# A minibinder against a Micrococcaceae Hpt domain

A methionine sat in the middle of the binding site, in a hydrophobic patch bordered by acidic side chains and arginines. It belonged to the target, an Hpt domain-containing protein from Micrococcaceae, and facing it were two helices of a 65-residue minibinder. None of these binders was made or assayed; the structures and outcomes are all computed.

Target sequence: MRWVEPDILAELEAELDGPELALGFARDYASLWDQRFSRLAAAVHTEDRPIALDAVISLRIASTMVGGIRLSVLAQALEDAIRRSDFVQGQALLATLAEHGVRTVSELQANYILKKRLTLQ

Starting binder: MTEKEKILERAEKFVEKVLRIAEKQLEEGGEEALGSVIEFATDAMSDAANVVKRVIKEEEEKAKQ

Co-folded model of the target and the binder:
């Protein structure tokens, strides 16, 4: 069961003709996940549609870029709920989103970030 | 081409990709997505700037050794 599609970051590195920006993006994504998820969850709990929409769209786009496709699909579902102001459904999705986020970040750290740091040393 | 010049060229390509993604998201999400797309693009560009600064600092440290 794969949480991070490795071909996405590999393709990004190829497009950029080097690994540094892709690795930097992935490292920042992983290190900021808890903070960004907490902002999204708080906005959903307070039913702050503009803030929740800003947070979830941003998170969905970034998740796609690091290859977290399963996570980005769930973020899309949450985004759809927020757009229709269905915060009951939005709140119901938060626990699964957090679980998907933890698994995505863990796999990104183990299979891409650590591996690249050791190779680039 | 120096390592500093290489990283700046790569950062330029990254920014171009971020802007293309932002443009696509605006086309799909319309005006309502504008704030979100700007936030994503700003965060991504800040990440790129931090990578460039770190690489340049590392190259300068190597030159002192």
């Amino acid at each position: 069961m794969r949480w991070v599609e490795p071909d996405i970051l590999a393709e990004l590195e190829a497009e950029l003709d080097g690994p540094e920006l892709a690795l930097g993006f992935a490292r920042d994504y992983a290190s900021l996940w808890d903070q960004r998820f907490s902002r999204l969850a708080a906005a959903v709990h307070t039913e702050d549609r503009p803030i929740a929409l800003d947070a979830v769209i941003s998170l969905r786009i970034a998740s796609t870029m690091v290859g977290g496709i399963r996570l980005s699909v769930l973020a899309q579902a949450l985004e759809d709920a927020i757009r229709r102001s269905d915060f009951v459904q939005g709140q119901a999705l938060l626990a699964t989103l957090a679980e998907h986020g933890v698994r995505t970040v863990s796999e990104l750290q183990a299979n891409y970030i650590l591996k690249k740091r050791l190779t680039l040393q | 081409m120096t390592e500093k010049e290489k990283i700046l060229e790569r950062a330029e390509k990254f920014v171009e990709k971020v802007l293309r993604i932002a443009e696509k998201q605006l086309e799909e999400g319309g005006e309502e997505a504008l704030g979100s797309v700007i936030e994503f693009a700003t965060d991504a560009m800040s990440d790129a700037a931090n990578v460039v600064k770190r690489v340049i600092k590392e190259e300068e440290e190597k030159a002192k050794q």

In the starting model, the binder's Phe14 and Phe40 lay against that methionine, Met65, and the target's Phe25. Each round made one or more replacements in the running best, initially this design.

## Around the hydrophobic patch

Round 1 changed Gln25 to Phe in the binder's first helix, and the predicted outcome for engagement of the target was a large loss. The glutamine had hydrogen-bonded to the target's Arg60 and rested on Ile61. The ring touched both but could not supply the hydrogen bond, which suggests that the polar contact mattered. A new salt bridge from the binder's Glu28 to Arg60 did not compensate.

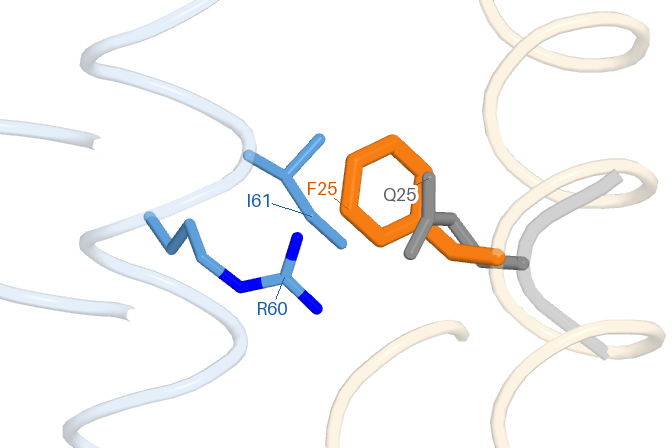
Gln25 to Phe beside the target's Arg60 and Ile61, with the old side chain gray, the new one orange and target residues blue. In every panel, a dashed line is a polar contact in that particular model; some don't hold up in repeat predictions, and the text doesn't count them.

In round 2, the binder with Gln25 to Leu and Ser36 to Val was predicted to underperform the running best badly. Ser36, in the second helix, had hydrogen-bonded to the target's Asp54 and the backbone of Leu53, and touched Ile57. Both replacements removed polar groups, but the complex could not be modelled reliably, and neither can be blamed alone.

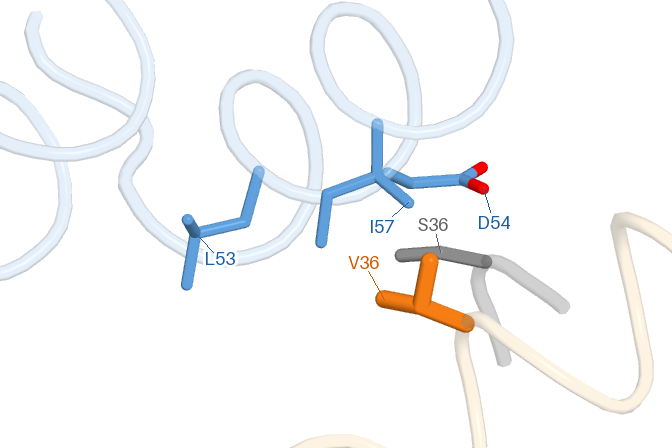
Ser36 to Val, with the target's Leu53, Asp54 and Ile57.

With Ile7 to Tyr in round 3, the modelled interaction was severely undermined. The tyrosine, early in the first helix, kept isoleucine's contact with the target's Glu20 and added a hydrogen bond to it. However, the binder's Arg10 stopped nestling against the target's Asp17 and Gly18, and Phe14 lost the target's Leu21. The larger ring probably displaced its neighbours.

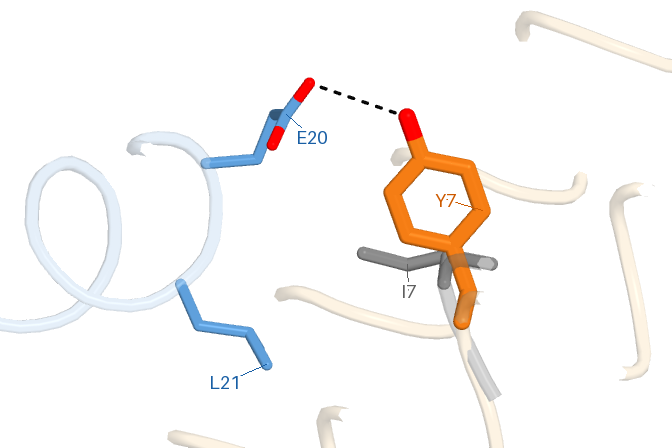
Ile7 to Tyr, with the target's Glu20 and Leu21.

When round 4 changed Gly35 to Asp in the second helix, predicted binding stayed about where it was. Either residue only grazed the target's Asp54, so the position seemed peripheral, although the adjacent Ser36 gained a hydrogen bond to the Asp54 backbone. The glycine stayed.

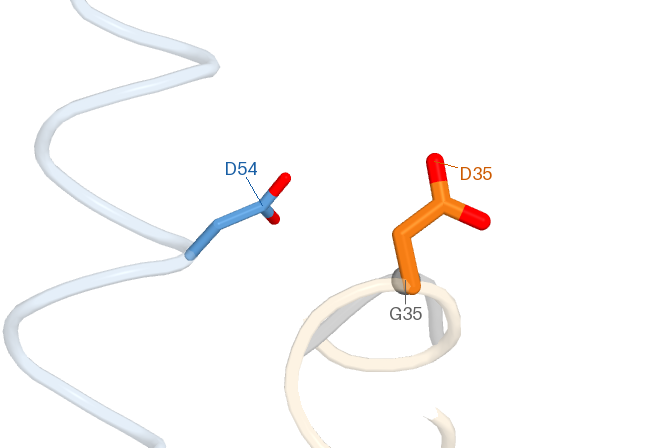
Gly35 to Asp, with the target's Asp54.

The verdict on Lys13 to Asp, in round 5, was much poorer predicted binding. This first-helix lysine had lain against the target's Leu16, and the variant had no dependable placement. Aspartate may have been too short for that contact, and its charge unwelcome near the target's Glu15 and Asp17.

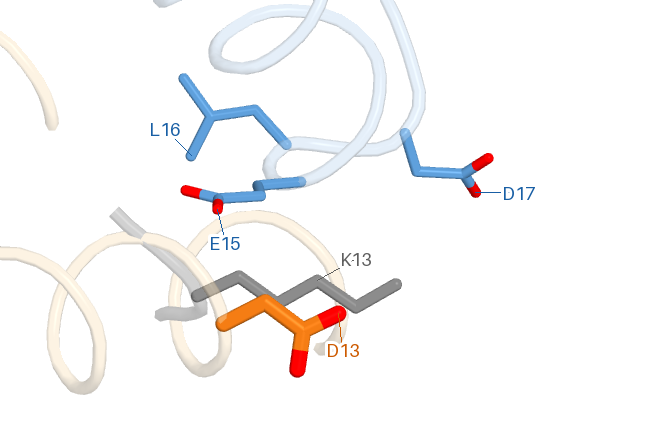
Lys13 to Asp, with the target's Glu15, Leu16 and Asp17.

Round 6 changed Ser36 to His, and the computed result was a large loss of engagement. Histidine still hydrogen-bonded to the target's Asp54 and reached Pro50, but gave up the bond to the Leu53 backbone. Farther away, the salt bridge to the target's Arg36 passed from the binder's Asp43 to Asp47, and its Ile7 and Phe14 lost contacts. Bulk here seemed to shift the whole binder, and the starting design remained the running best.

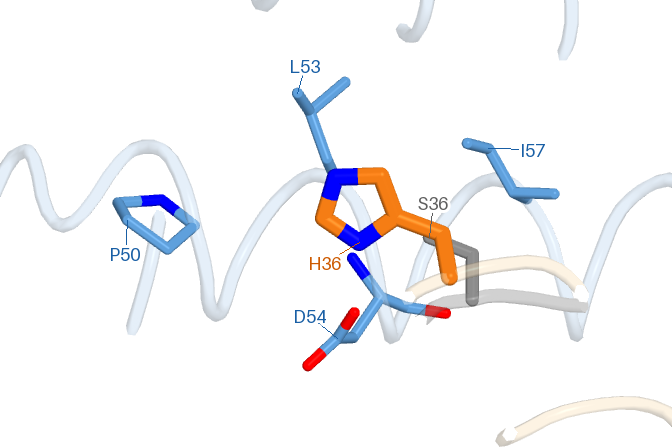
Ser36 to His, with the target's Pro50, Leu53, Asp54 and Ile57.

## Along the binder's second helix

In round 7, the binder with Arg54 to Glu was predicted to outbind the running best. The arginine had sat close to the target's Arg27, whereas the glutamate made no lasting contact, so the likely benefit was relief from repulsion. The binder's Asp47 also settled against the target's Gly24 and hydrogen-bonded to the Phe25 backbone, though Phe14 slipped off Met65. Glu54 was carried forward.

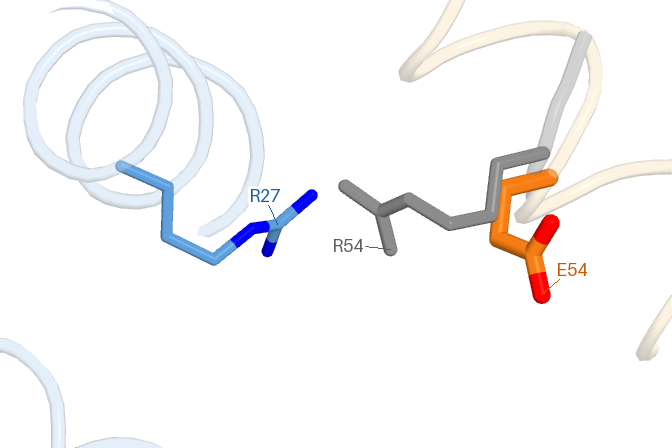
Arg54 to Glu, with the target's Arg27.

Glu39 to Arg, in round 8, left the modelled interaction essentially undisturbed. The glutamate had formed a salt bridge with the target's Arg39 while lying near its Asp54. Arginine reversed the arrangement, pairing with Asp54 and confronting the target's Arg39. With either charge attracted on one side and repelled on the other, the trade apparently came out even, and it was not kept.

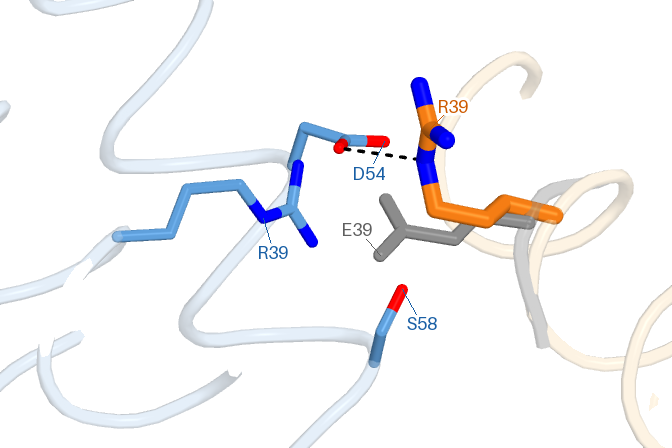
Glu39 to Arg, with the target's Arg39, Asp54 and Ser58.

When round 9 changed Phe40 to Ser, predicted binding fell steeply. The ring had covered the target's Phe25, Ile61 and Met65, and without it no convincing complex emerged. A small hydroxyl side chain presumably left too much of that greasy surface unfilled.

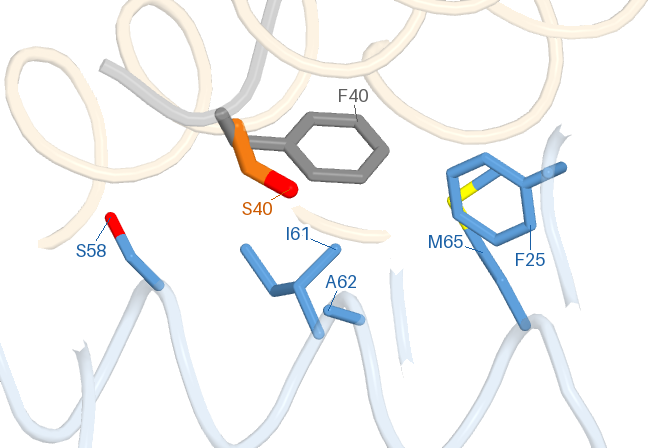
Phe40 to Ser, with the target's Phe25, Ser58, Ile61, Ala62 and Met65.

## The target's loop and helical face

For Arg10 to Leu in round 10, the upshot was much poorer predicted binding. From the first helix, the arginine had lain along the target's loop at Asp17 and Gly18, hydrogen-bonding to the Asp17 backbone and forming a salt bridge with Glu20. Leucine could offer neither polar interaction, a plausible reason why this binder could not be placed with any certainty.

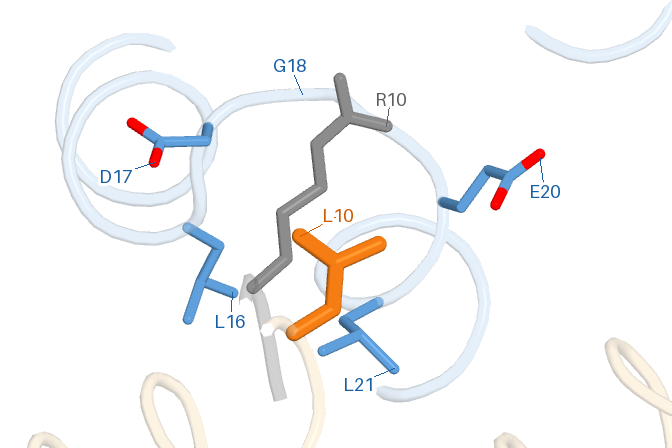
Arg10 to Leu, with the target's Leu16, Asp17, Gly18, Glu20 and Leu21.

Round 11 tried Arg10 to Met, and the predicted outcome was a large loss. Methionine fitted against the target's Leu16, Gly18, Glu20 and Leu21, but without the hydrogen bond or salt bridge. The binder's Ile7 and Asp47 also lost contacts, though Phe14 regained Met65. Hydrophobic contact seemed a poor substitute for a polar hold on the loop.

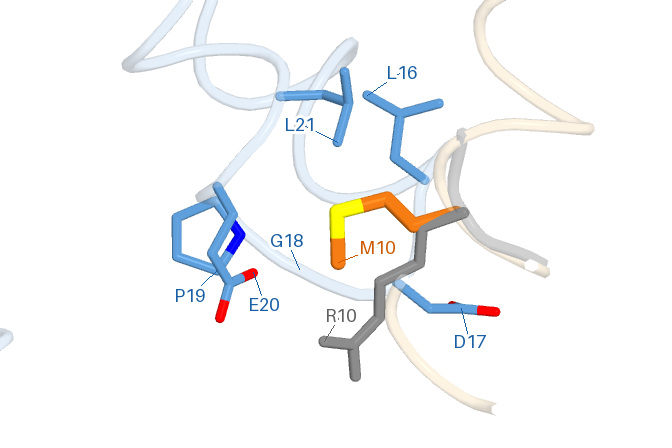
Arg10 to Met, with the target's Leu16 through Leu21.

In round 12, the binder with Lys13 to Val and Gln25 to Trp fell far short of the running best in predicted binding. In the running best, Lys13 touched the target's Leu16 and paired with Asp17, while Gln25 bonded to Arg60. The variant gave no trustworthy structure, so its contacts could not be read. Both positions had already proved sensitive, and either could have been responsible.

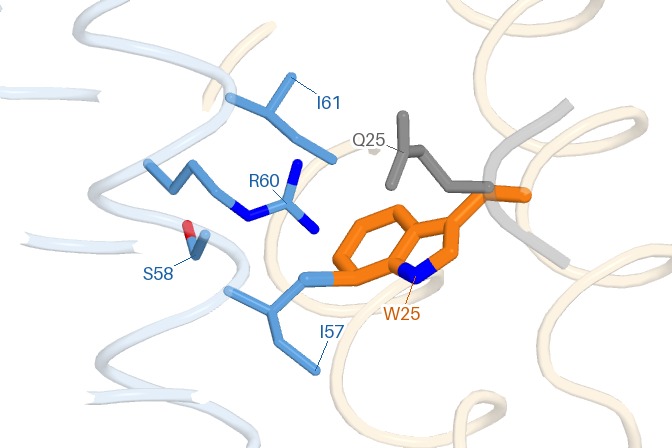
Gln25 to Trp, with the target's Ile57, Ser58, Arg60 and Ile61.

With Ala44 to Leu in round 13, the computed interaction was badly weakened. This second-helix alanine only brushed the target's Phe25, which might have suggested room to grow. Yet the leucine variant found no well-defined seat on the target, so the space was probably too tight for it.

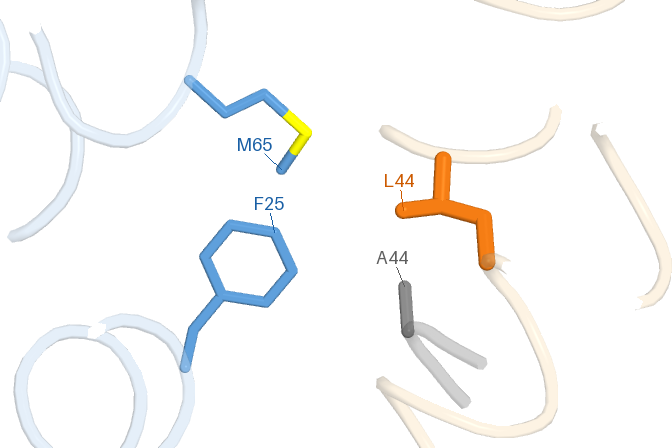
Ala44 to Leu, with the target's Phe25 and Met65.

When round 14 combined Arg20 to Tyr with Ser36 to Tyr, predicted binding went down sharply. In the first helix, Tyr20 lost arginine's salt bridge to the target's Glu15 and found no stable partner. Tyr36 still touched the target's Asp54 and Ile57, but its backbone no longer bonded to Asp54, and the binder's Phe40 came away from Phe25. Crowding at position 36 would fit, although the lost salt bridge may also have contributed.

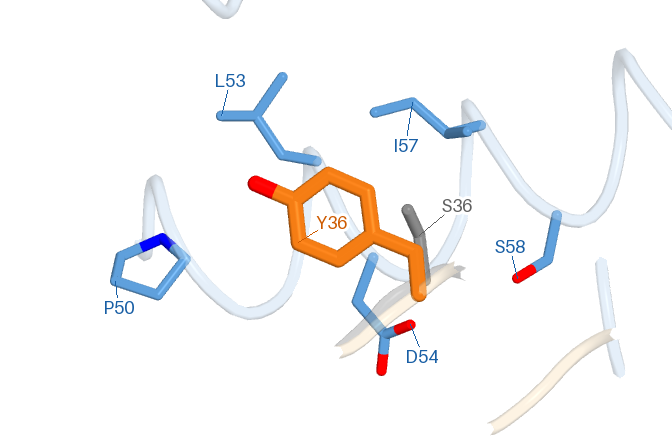
Ser36 to Tyr, with the target's Pro50, Leu53, Asp54, Ile57 and Ser58.

The verdict on Glu32 to Trp, in round 15, was poorer predicted binding. Near the start of the second helix, the glutamate had formed salt bridges with the target's Arg49 and Arg83 while touching Leu53. Tryptophan leaned on Leu53 and Arg83 without any polar bond, which suggests that these arginines preferred a polar partner.

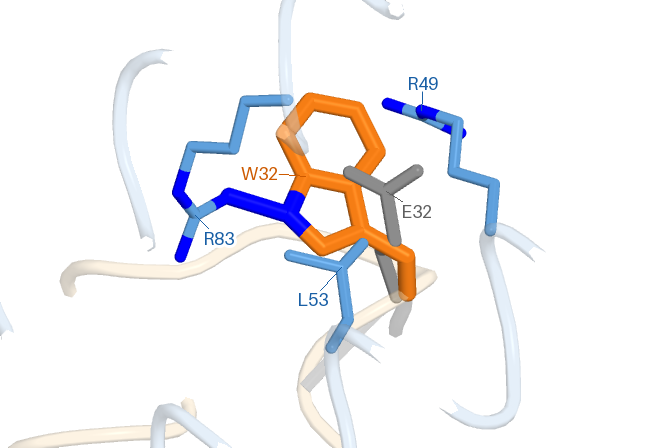
Glu32 to Trp, with the target's Arg49, Leu53 and Arg83.

In round 16, the binder with Arg10 to Gln roughly matched the running best in predicted binding. Glutamine lost the salt bridge to the target's Glu20 but kept the hydrogen bond to the Asp17 backbone, and the binder's Ile7 picked up the target's Leu21. Set beside leucine and methionine, this pointed to the hydrogen bond as more important than the charge. Arg10 was retained.

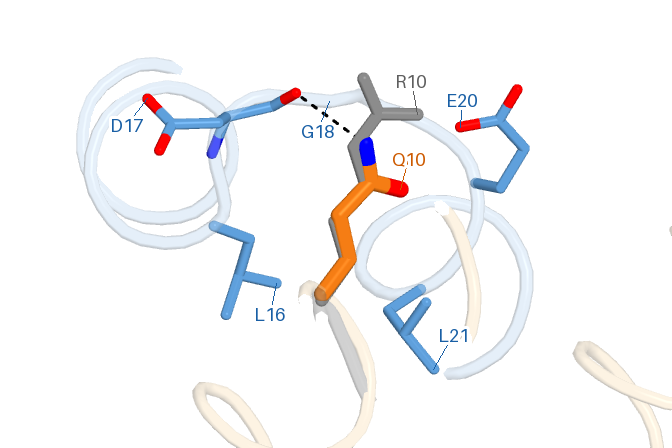
Arg10 to Gln, with the target's Leu16, Asp17, Gly18, Glu20 and Leu21.

## From the central patch to the arginine rim

With Phe40 to Trp and Asp47 to Ser in round 17, the modelled interaction was reinforced. The indole spread over the target's Ser58, Ile61, Ala62 and Met65, while the binder's Ala44 took up the contact with Phe25 and Phe14 returned to Met65. Ser47 removed a negative charge beside the target's Asp28 and hydrogen-bonded to that residue and the Gly24 backbone. Fuller packing and reduced repulsion were both plausible causes, but neither replacement was tried alone. Both were carried forward.

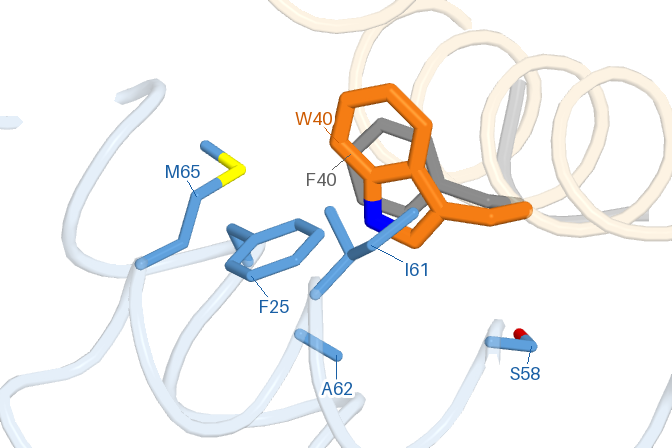
Phe40 to Trp, with the target's Phe25, Ser58, Ile61, Ala62 and Met65.

When round 18 changed Ser36 to Gly, predicted binding went up. Glycine gave up serine's side-chain contacts with the target's Asp54 and Ile57, keeping only its own backbone hydrogen bond to Asp54. Meanwhile, the backbone of the binder's Gly29 bonded to the target's Arg83, and Glu39 reached the target's Arg36 and Ser58. Removing the side chain probably let the helix sit closer, consistent with the poor showing of larger residues here. Gly36 joined the running best.

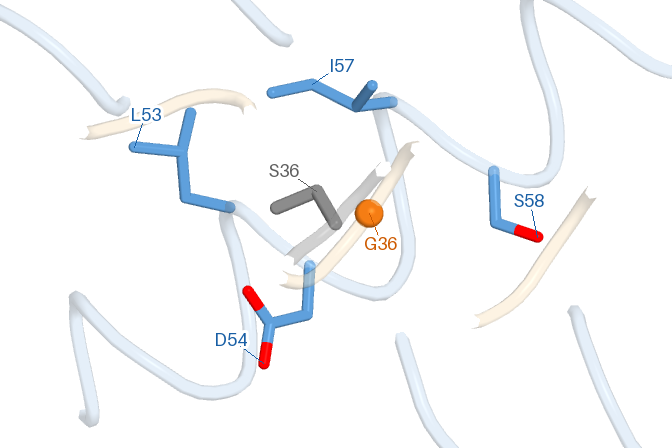
Ser36 to Gly, with the target's Leu53, Asp54, Ile57 and Ser58.

The upshot of Ile21 to Met with Glu32 to Gln, in round 19, was essentially unaffected binding in the prediction. In the first helix, Met21 reached the target's Met65, where isoleucine had merely skimmed Ile61, and the binder's Trp40 gained contact with Phe25. Gln32 exchanged the salt bridges for a hydrogen bond to the target's Arg49. The replacements may each have been neutral or may have cancelled, and neither was kept.

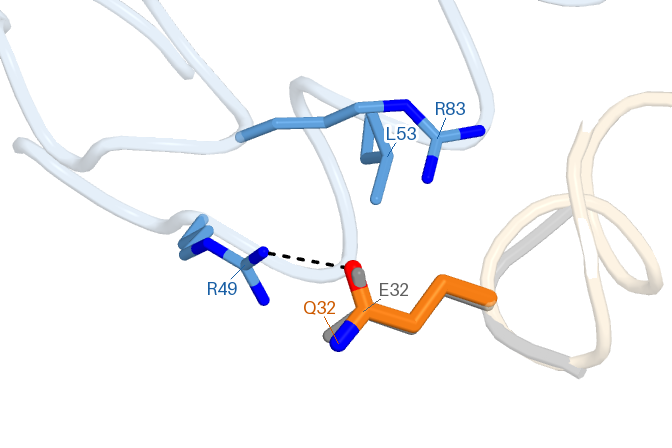
Glu32 to Gln, with the target's Arg49, Leu53 and Arg83.

## The interface as a whole

The overall best was the design from round 18, carrying Ser36 to Gly, Phe40 to Trp, Asp47 to Ser and Arg54 to Glu. It was predicted to bind far better than the start, with a confidently modelled interface.

Final binder: MTEKEKILERAEKFVEKVLRIAEKQLEEGGEEALGGVIEWATDAMSSAANVVKEVIKEEEEKAKQ

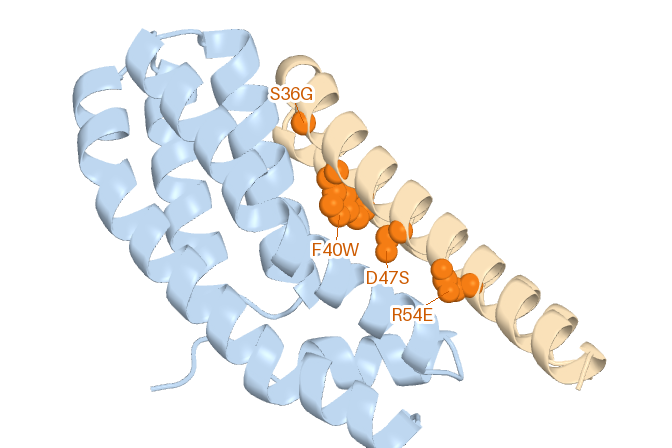
The final complex, with the target pale blue, the binder pale orange and the side chains that differ from the start as orange spheres.

The predictions favored a large aromatic residue at binder position 40, covering the target's Ile61 and Met65, with Phe14 alongside. They favored small residues on the same face of the second helix, glycine at 36 and alanine at 44. Around this core, they preferred polar side chains: a hydrogen-bond donor at 10 for the target's Asp17 backbone, lysine at 13 beside Leu16 and Asp17, glutamine at 25 for Arg60, and glutamate, or perhaps glutamine, at 32 for Arg49. Serine at 47 appeared to suit the target's Asp28, though it was only seen together with Trp40.

They disfavored hydrophobic replacements of the polar contacts, bulk at 36 or 44, tyrosine at 7, aspartate at 13, a small polar residue at 40, and a positive charge at 54 facing the target's Arg27.